# Substitutions in a minibinder against a Bacillales DUF1801 protein

The starting design was a helical minibinder of 65 residues, set against a DUF1801 domain-containing protein from Bacillales.

Target sequence: MDKATGAATGEPGAVERLIESRPAAIREILVQLRLVALDSLPSAQEFAYHNAINYKLPEPPGTWICYLAAQRNYVNVGFYFGTQLSDPHKRLEGTGKRMRHVKVRTAEEAGAKELADLLREAWSRCLPES

Starting binder: MSGYRRILAVLGREDPEQLARNIARLVHDLAEENGKSPEEVLSLIRAFRSNPEITAGELLEAIEQ

The predicted pose of the binder on its target:
């Protein structure tokens, strides 16, 4: 990561390789989630890190927003500052001081509006003051 | 200033020497913030660094528990 930049960026192709290494059902979910993230997290940097696809703001401040982590039968969409999210549809799970996650079991669920809204809210709350 | 934000910044760099130089202070800050001993936090970080299958999210969750 630091080999190429001072930011949290991965090797070219690392995200794609991580996705392609997954079973087909999980790949379908990840592909859809990446499309939703591209739309919901403007200007965020996507990078592979420790078996997950991560999203962070550019430096400064470089705040980490969320991650996509494949599990056996679903993908976790994790929010590093998830306790700040309003979550009106009660999709968030977890008991940590800051982190929450949503379990996504199908590509259809990945495309759901409430998930896109959580991503947009997470992105918005991580922005520096404007 | 919180250890949570600082560990994320340190993890994002992934330079092993820079991570090692930052760890002592970070470990103490994280331990204090989460009611753990520095030894517990260091053990979790070491396990994370030795196993690329453990995600950053999983590490942070373990520290918070």
């Amino acid at each position: 990561m630091d080999k190429a930049t001072g930011a949290a960026t991965g090797e070219p192709g690392a995200v794609e390789r991580l996705i392609e290494s997954r079973p087909a059902a999980i790949r379908e979910i990840l592909v859809q989630l990446r499309l939703v993230a591209l739309d919901s997290l403007p200007s965020a940097q996507e990078f592979a890190y420790h078996n997950a696809i991560n999203y962070k703001l550019p430096e400064p401040p470089g705040t980490w927003i969320c991650y996509l982590a494949a599990q056996r039968n679903y993908v976790n969409v994790g929010f590093y500052f998830g306790t700040q999210l309003s979550d009106p549809h009660k999709r968030l799970e977890g008991t940590g001081k800051r982190m929450r996650h949503v379990k996504v079991r199908t590509a259809e669920e990945a495309g759901a509006k409430e998930l896109a809204d959580l991503l947009r809210e997470a992105w918005s709350r991580c922005l520096p003051e404007s | 200033m919180s250890g949570y934000r600082r560990i994320l910044a340190v993890l994002g760099r992934e330079d092993p020497e820079q991570l090692a130089r930052n760890i002592a202070r970070l470990v103490h800050d994280l331990a204090e913030e989460n009611g753990k001993s520095p030894e517990e936090v260091l053990s979790l970080i070491r396990a994370f660094r030795s196993n690329p299958e453990i995600t950053a999210g999983e590490l942070l969750e373990a520290i918070e528990q």

Binder Tyr4, Arg5 and Leu8, on helix 1, covered an aromatic patch formed by target Trp64, Tyr80 and Phe81. Binder Phe48 and the following loop lay along target Tyr49 to Ala52, while binder Glu33 and Glu64 met the target loop carrying Lys97 and Arg98. All structures and binding effects described here were computed, not measured.

## The first loop and the contacts around target Lys97

Trial 1, leucine in place of Glu14, was predicted to be neutral and was not kept. This loop position only grazed the target, at Met1 before and Ala8 after, offering leucine little to bury.

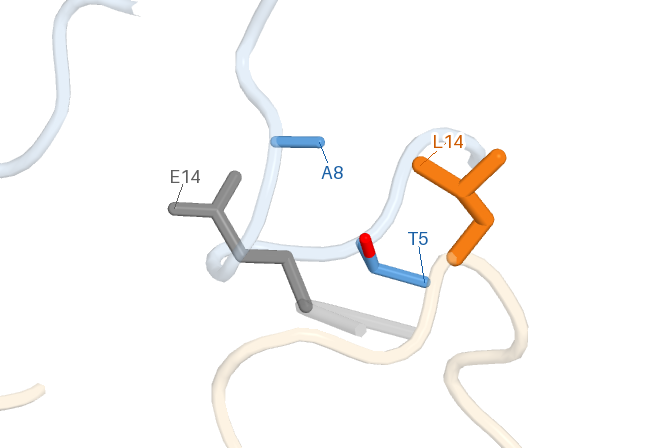
Leucine (orange) in place of Glu14 (gray) near target Thr5 and Ala8 (blue), with the old binder laid onto the new pose. Each close-up shows one of several predicted models, with close polar atoms joined by dashes; the text counts only contacts that most of the models share.

Trial 2 put serine in place of Asn34 and aspartate in place of Glu64. Predicted affinity increased, and both were carried forward. Where Asn34 on helix 2 had brushed target Lys97, the Ser34 backbone hydrogen-bonded to it. On helix 4, the shorter Asp64 kept the salt bridge to target Arg98 but lost glutamate's hydrogen bonds to the target backbone. Neither substitution could be credited alone.

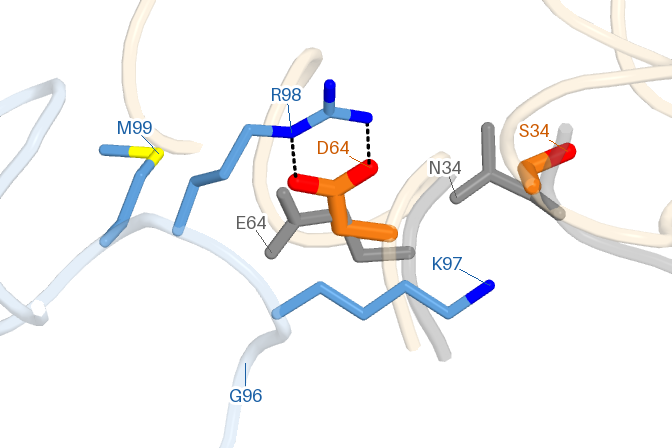
Aspartate in place of Glu64 and serine in place of Asn34, with target Gly96 to Met99.

In trial 3, leucine in place of Glu33 and tryptophan in place of Gln65 were predicted to be strongly deleterious and were dropped. Glu33 had formed a salt bridge with target Arg98, and the terminal Gln65 had skimmed target Thr95 and Gly96. The variant could not be placed reliably; lost charge, added bulk or both may have been responsible.

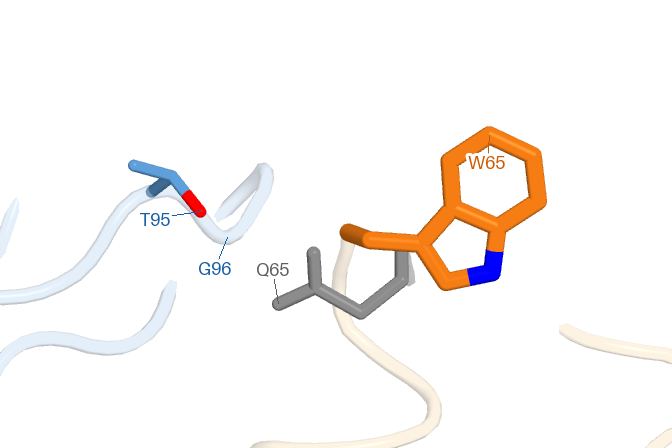
Tryptophan in place of Gln65, with target Thr95 and Gly96.

## Helix 2 and target Trp64

With aspartate in place of Pro16 and serine in place of Asn22, trial 4 was predicted to bind better and became the best design so far. Neither original residue had made steady contact, nor did Asp16, but Ser22 hydrogen-bonded to target Trp64. The binder shifted: its Leu19 settled against target Phe47 and Trp64, and its Gln18 against target Glu59, while its Tyr4 lost contacts with target Tyr80, Phe81 and Arg98. A smaller side chain at 22 or a freer loop at 16 might have helped helix 2 engage.

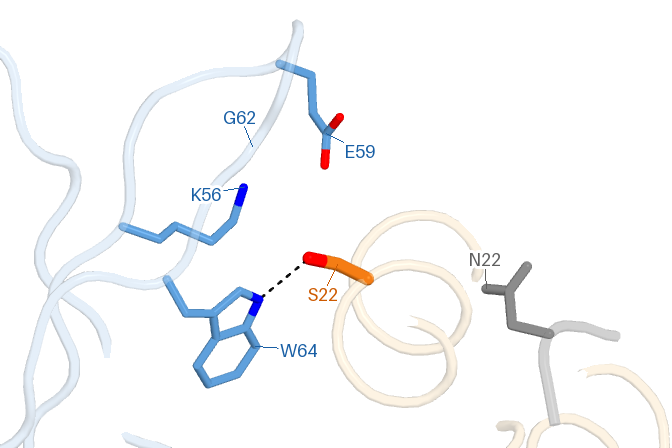
Serine in place of Asn22 near target Lys56, Glu59 and Trp64, with the old binder laid onto the new pose.

Phenylalanine in place of Ile23, in trial 5, was predicted to stabilize the complex and was kept. Both side chains rested on target Tyr49 and Trp64, but a ring plausibly fitted these aromatics better. Binder Glu14 gained a hydrogen bond to target Tyr49, and binder Leu19 reached target Tyr49 and Lys56, although binder Gln18 and Glu61 lost some packing.

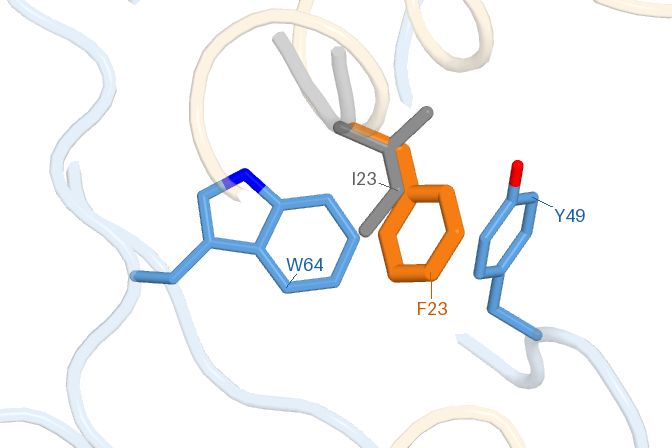
Phenylalanine in place of Ile23, with target Tyr49 and Trp64.

## Side chains of helices 2 and 4

Trial 6 placed isoleucine in place of Asp64. Predicted affinity decreased sharply, so aspartate stayed. In the best design so far, Asp64 hydrogen-bonded to the backbone of target Lys97, Arg98 and Met99. A hydrocarbon side chain cannot accept such bonds, which may explain why no dependable binding arrangement emerged.

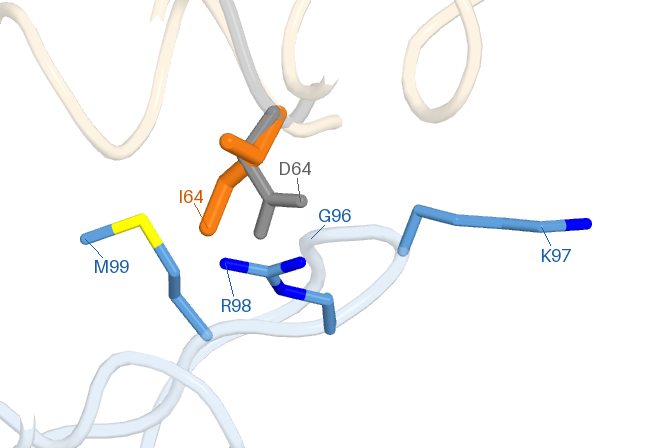
Isoleucine in place of Asp64, laid onto the earlier pose, with target Gly96 to Met99.

Trial 7, with leucine in place of both Phe23 and Glu61, was much less likely to bind, by the model, and was discarded. It removed the ring lying against target Tyr49 and Trp64 and the carboxylate bonded to target Tyr67. The variant's placement was uncertain, and the two losses could not be separated.

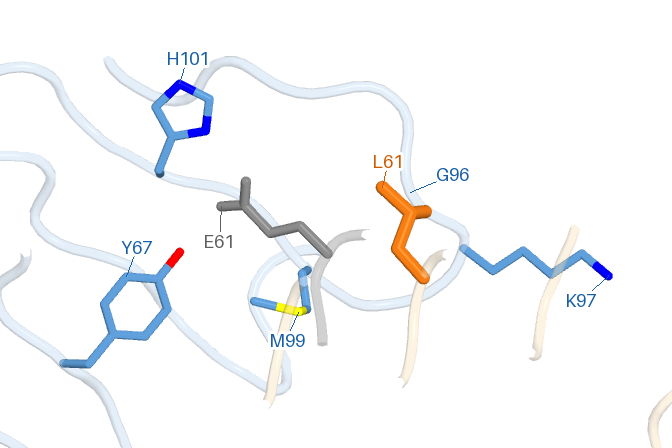
Leucine in place of Glu61, with target Tyr67, Met99 and His101.

In trial 8, leucine in place of Glu33 alone was predicted to destabilize the complex severely and was rejected. No convincing pose remained, probably because leucine could not replace the salt bridge to target Arg98. This substitution might have sufficed to explain trial 3, though the effect of binder Trp65 remained unknown.

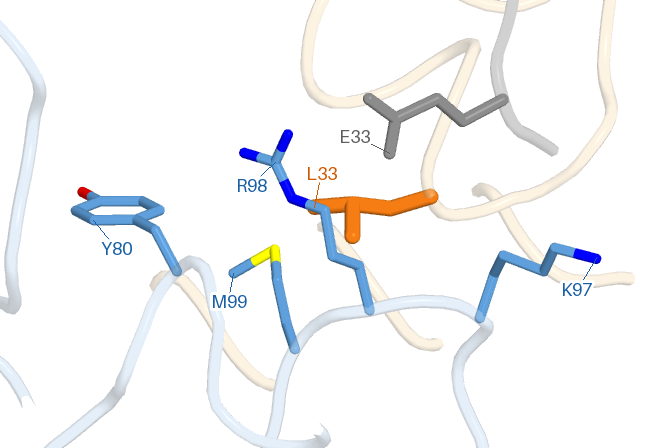
Leucine in place of Glu33, laid onto the earlier pose, with target Tyr80, Lys97, Arg98 and Met99.

## The rim of the interface

Leucine in place of Ile54, in trial 9, left predicted affinity about the same, and isoleucine was retained. The loop residue had lightly touched target His50; leucine, similar in size and character, only brushed target His50 and Asn51.

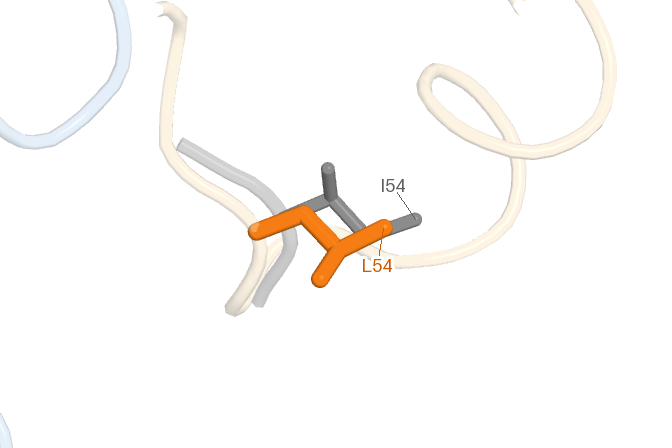
Leucine in place of Ile54, with no target residue close enough to draw.

Trial 10, histidine in place of Pro52, was predicted to bind worse and was set aside. Both residues merely grazed target Asn51, but binder Glu14 lost its hold on target Tyr49, and binder Leu19 left target Lys56. Proline's rigidity may have supported the interface indirectly.

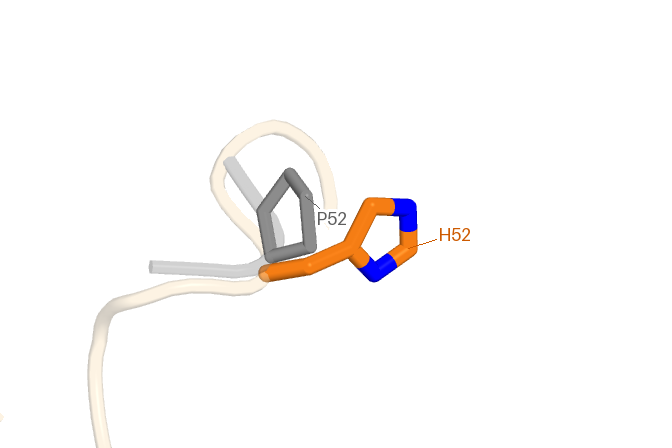
Histidine in place of Pro52, with no target residue close enough to draw.

For trial 11, glutamate in place of Gln18 was predicted to be neutral and was not adopted. Gln18 had made marginal contact with target Glu59. Glu18 leaned on target Ala8 but brought a like charge near that glutamate, so packing and repulsion may have cancelled.

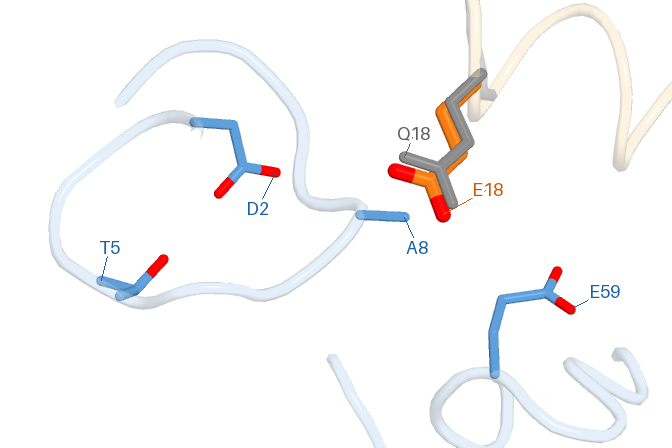
Glutamate in place of Gln18, with target Asp2, Thr5, Ala8 and Glu59.

With asparagine in place of Glu58 in trial 12, predicted affinity decreased, and glutamate stayed. Either residue scarcely reached target Gln71, so local contacts did not explain the result. Farther away, binder Glu14 again lost its hydrogen bond and packing with target Tyr49.

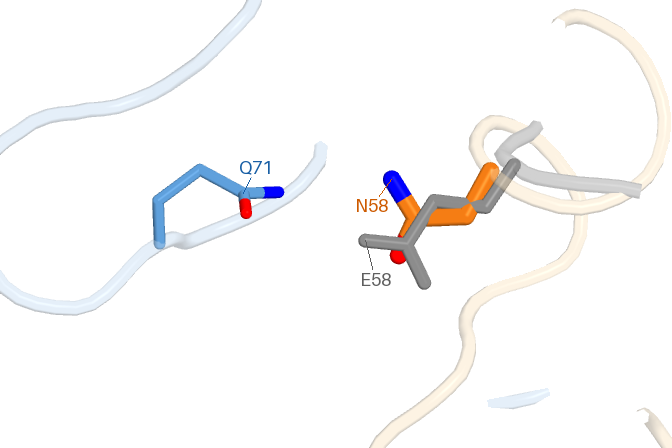
Asparagine in place of Glu58, with target Gln71.

## The end of helix 4, and helix 1

Trial 13 introduced tyrosine in place of both Glu61 and Gln65. The pair was predicted to be highly deleterious and was dropped. Glu61 had hydrogen-bonded to target Tyr67, and Gln65 to target Thr95. Bulky rings may not have fitted these polar sites, but there was no trustworthy pose to inspect.

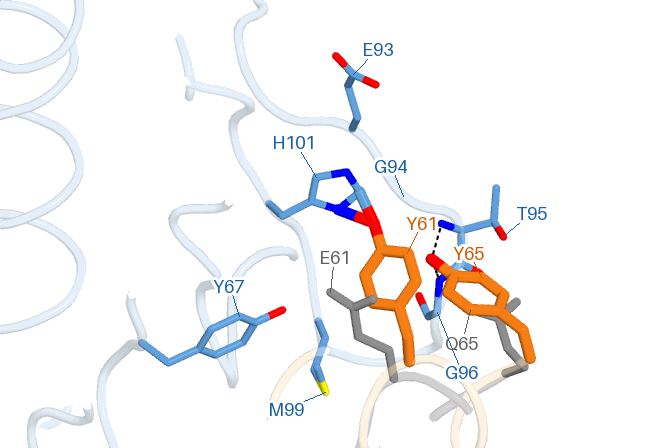
Tyrosine in place of Glu61 and Gln65, with target Tyr67, Thr95, Met99 and His101.

Trial 14, glutamate in place of Asp64, was predicted to be beneficial, and this return to the starting residue was kept. Glu64 preserved the side-chain hydrogen bonds to the backbone of target Lys97 to Met99. Binder Gln18, Leu26 and Glu33 gained packing against target Glu59, Phe81 and Arg98, respectively, while binder Glu61 and Gln65 lost their hydrogen bonds. The longer side chain perhaps suited the pose reached since trial 2.

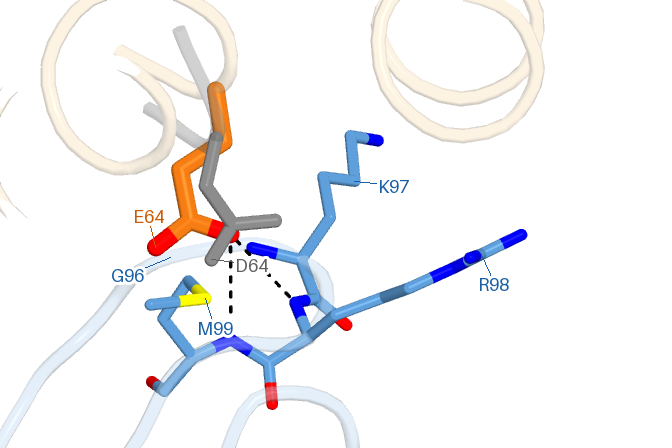
Glutamate in place of Asp64, with target Gly96 to Met99.

Leucine in place of Ile7 made the trial 15 design less likely to bind, by the model, and was not kept. Neither residue made steady contact from helix 1. Target Arg98 lost packing with binder Glu33 and gained a hydrogen bond to the backbone of binder Leu26, which left the cause unclear.

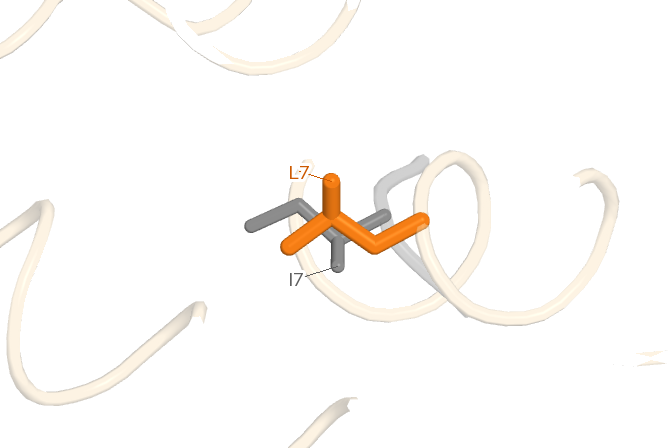
Leucine in place of Ile7, with no target residue close enough to draw.

In trial 16, tyrosine in place of Glu64 was predicted to destabilize the complex greatly, so glutamate remained. As with isoleucine, the variant had no reliable placement, suggesting that the backbone of target Lys97 to Met99 needed a carboxylate partner.

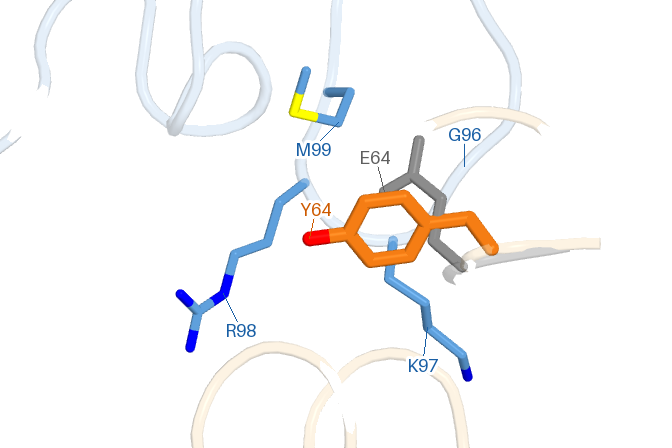
Tyrosine in place of Glu64, laid onto the earlier pose, with target Gly96 to Met99.

## The whole interface

The best design overall came from trial 14. It carried Asp16, Ser22, Phe23 and Ser34, had a confidently modelled interface, and was predicted to bind far better than the start.

Final binder: MSGYRRILAVLGREDDEQLARSFARLVHDLAEESGKSPEEVLSLIRAFRSNPEITAGELLEAIEQ

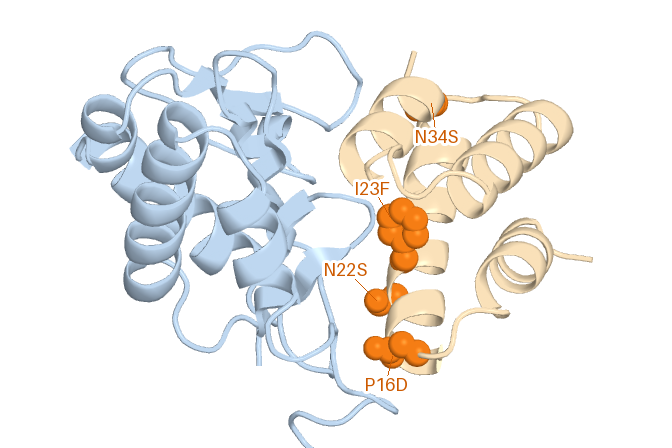
The final complex, with the target pale blue, the binder pale orange and side chains that differ from the start as orange spheres.

The predictions most clearly favored acidic binder residues facing the target's Gly96 to Met99 loop: glutamate at 33 to pair with target Arg98, and a carboxylate at 64, preferably glutamate in the final setting, to bond to the loop backbone. Against the aromatic surface around target Tyr49 and Trp64, they favored an aromatic ring at binder position 23, accompanied by hydrophobic Leu19 and Leu26 and hydrogen-bonding Glu14 and Ser22. Binder Phe48, Ala56 and Leu60 supplied further nonpolar packing but were never varied.

The predictions argued against leucine at 33, isoleucine or tyrosine at 64, and the paired substitutions that removed binder Glu61. They also favored keeping binder Ile7, Pro52 and Glu58, where substitutions lowered predicted affinity despite little or no direct contact with the target.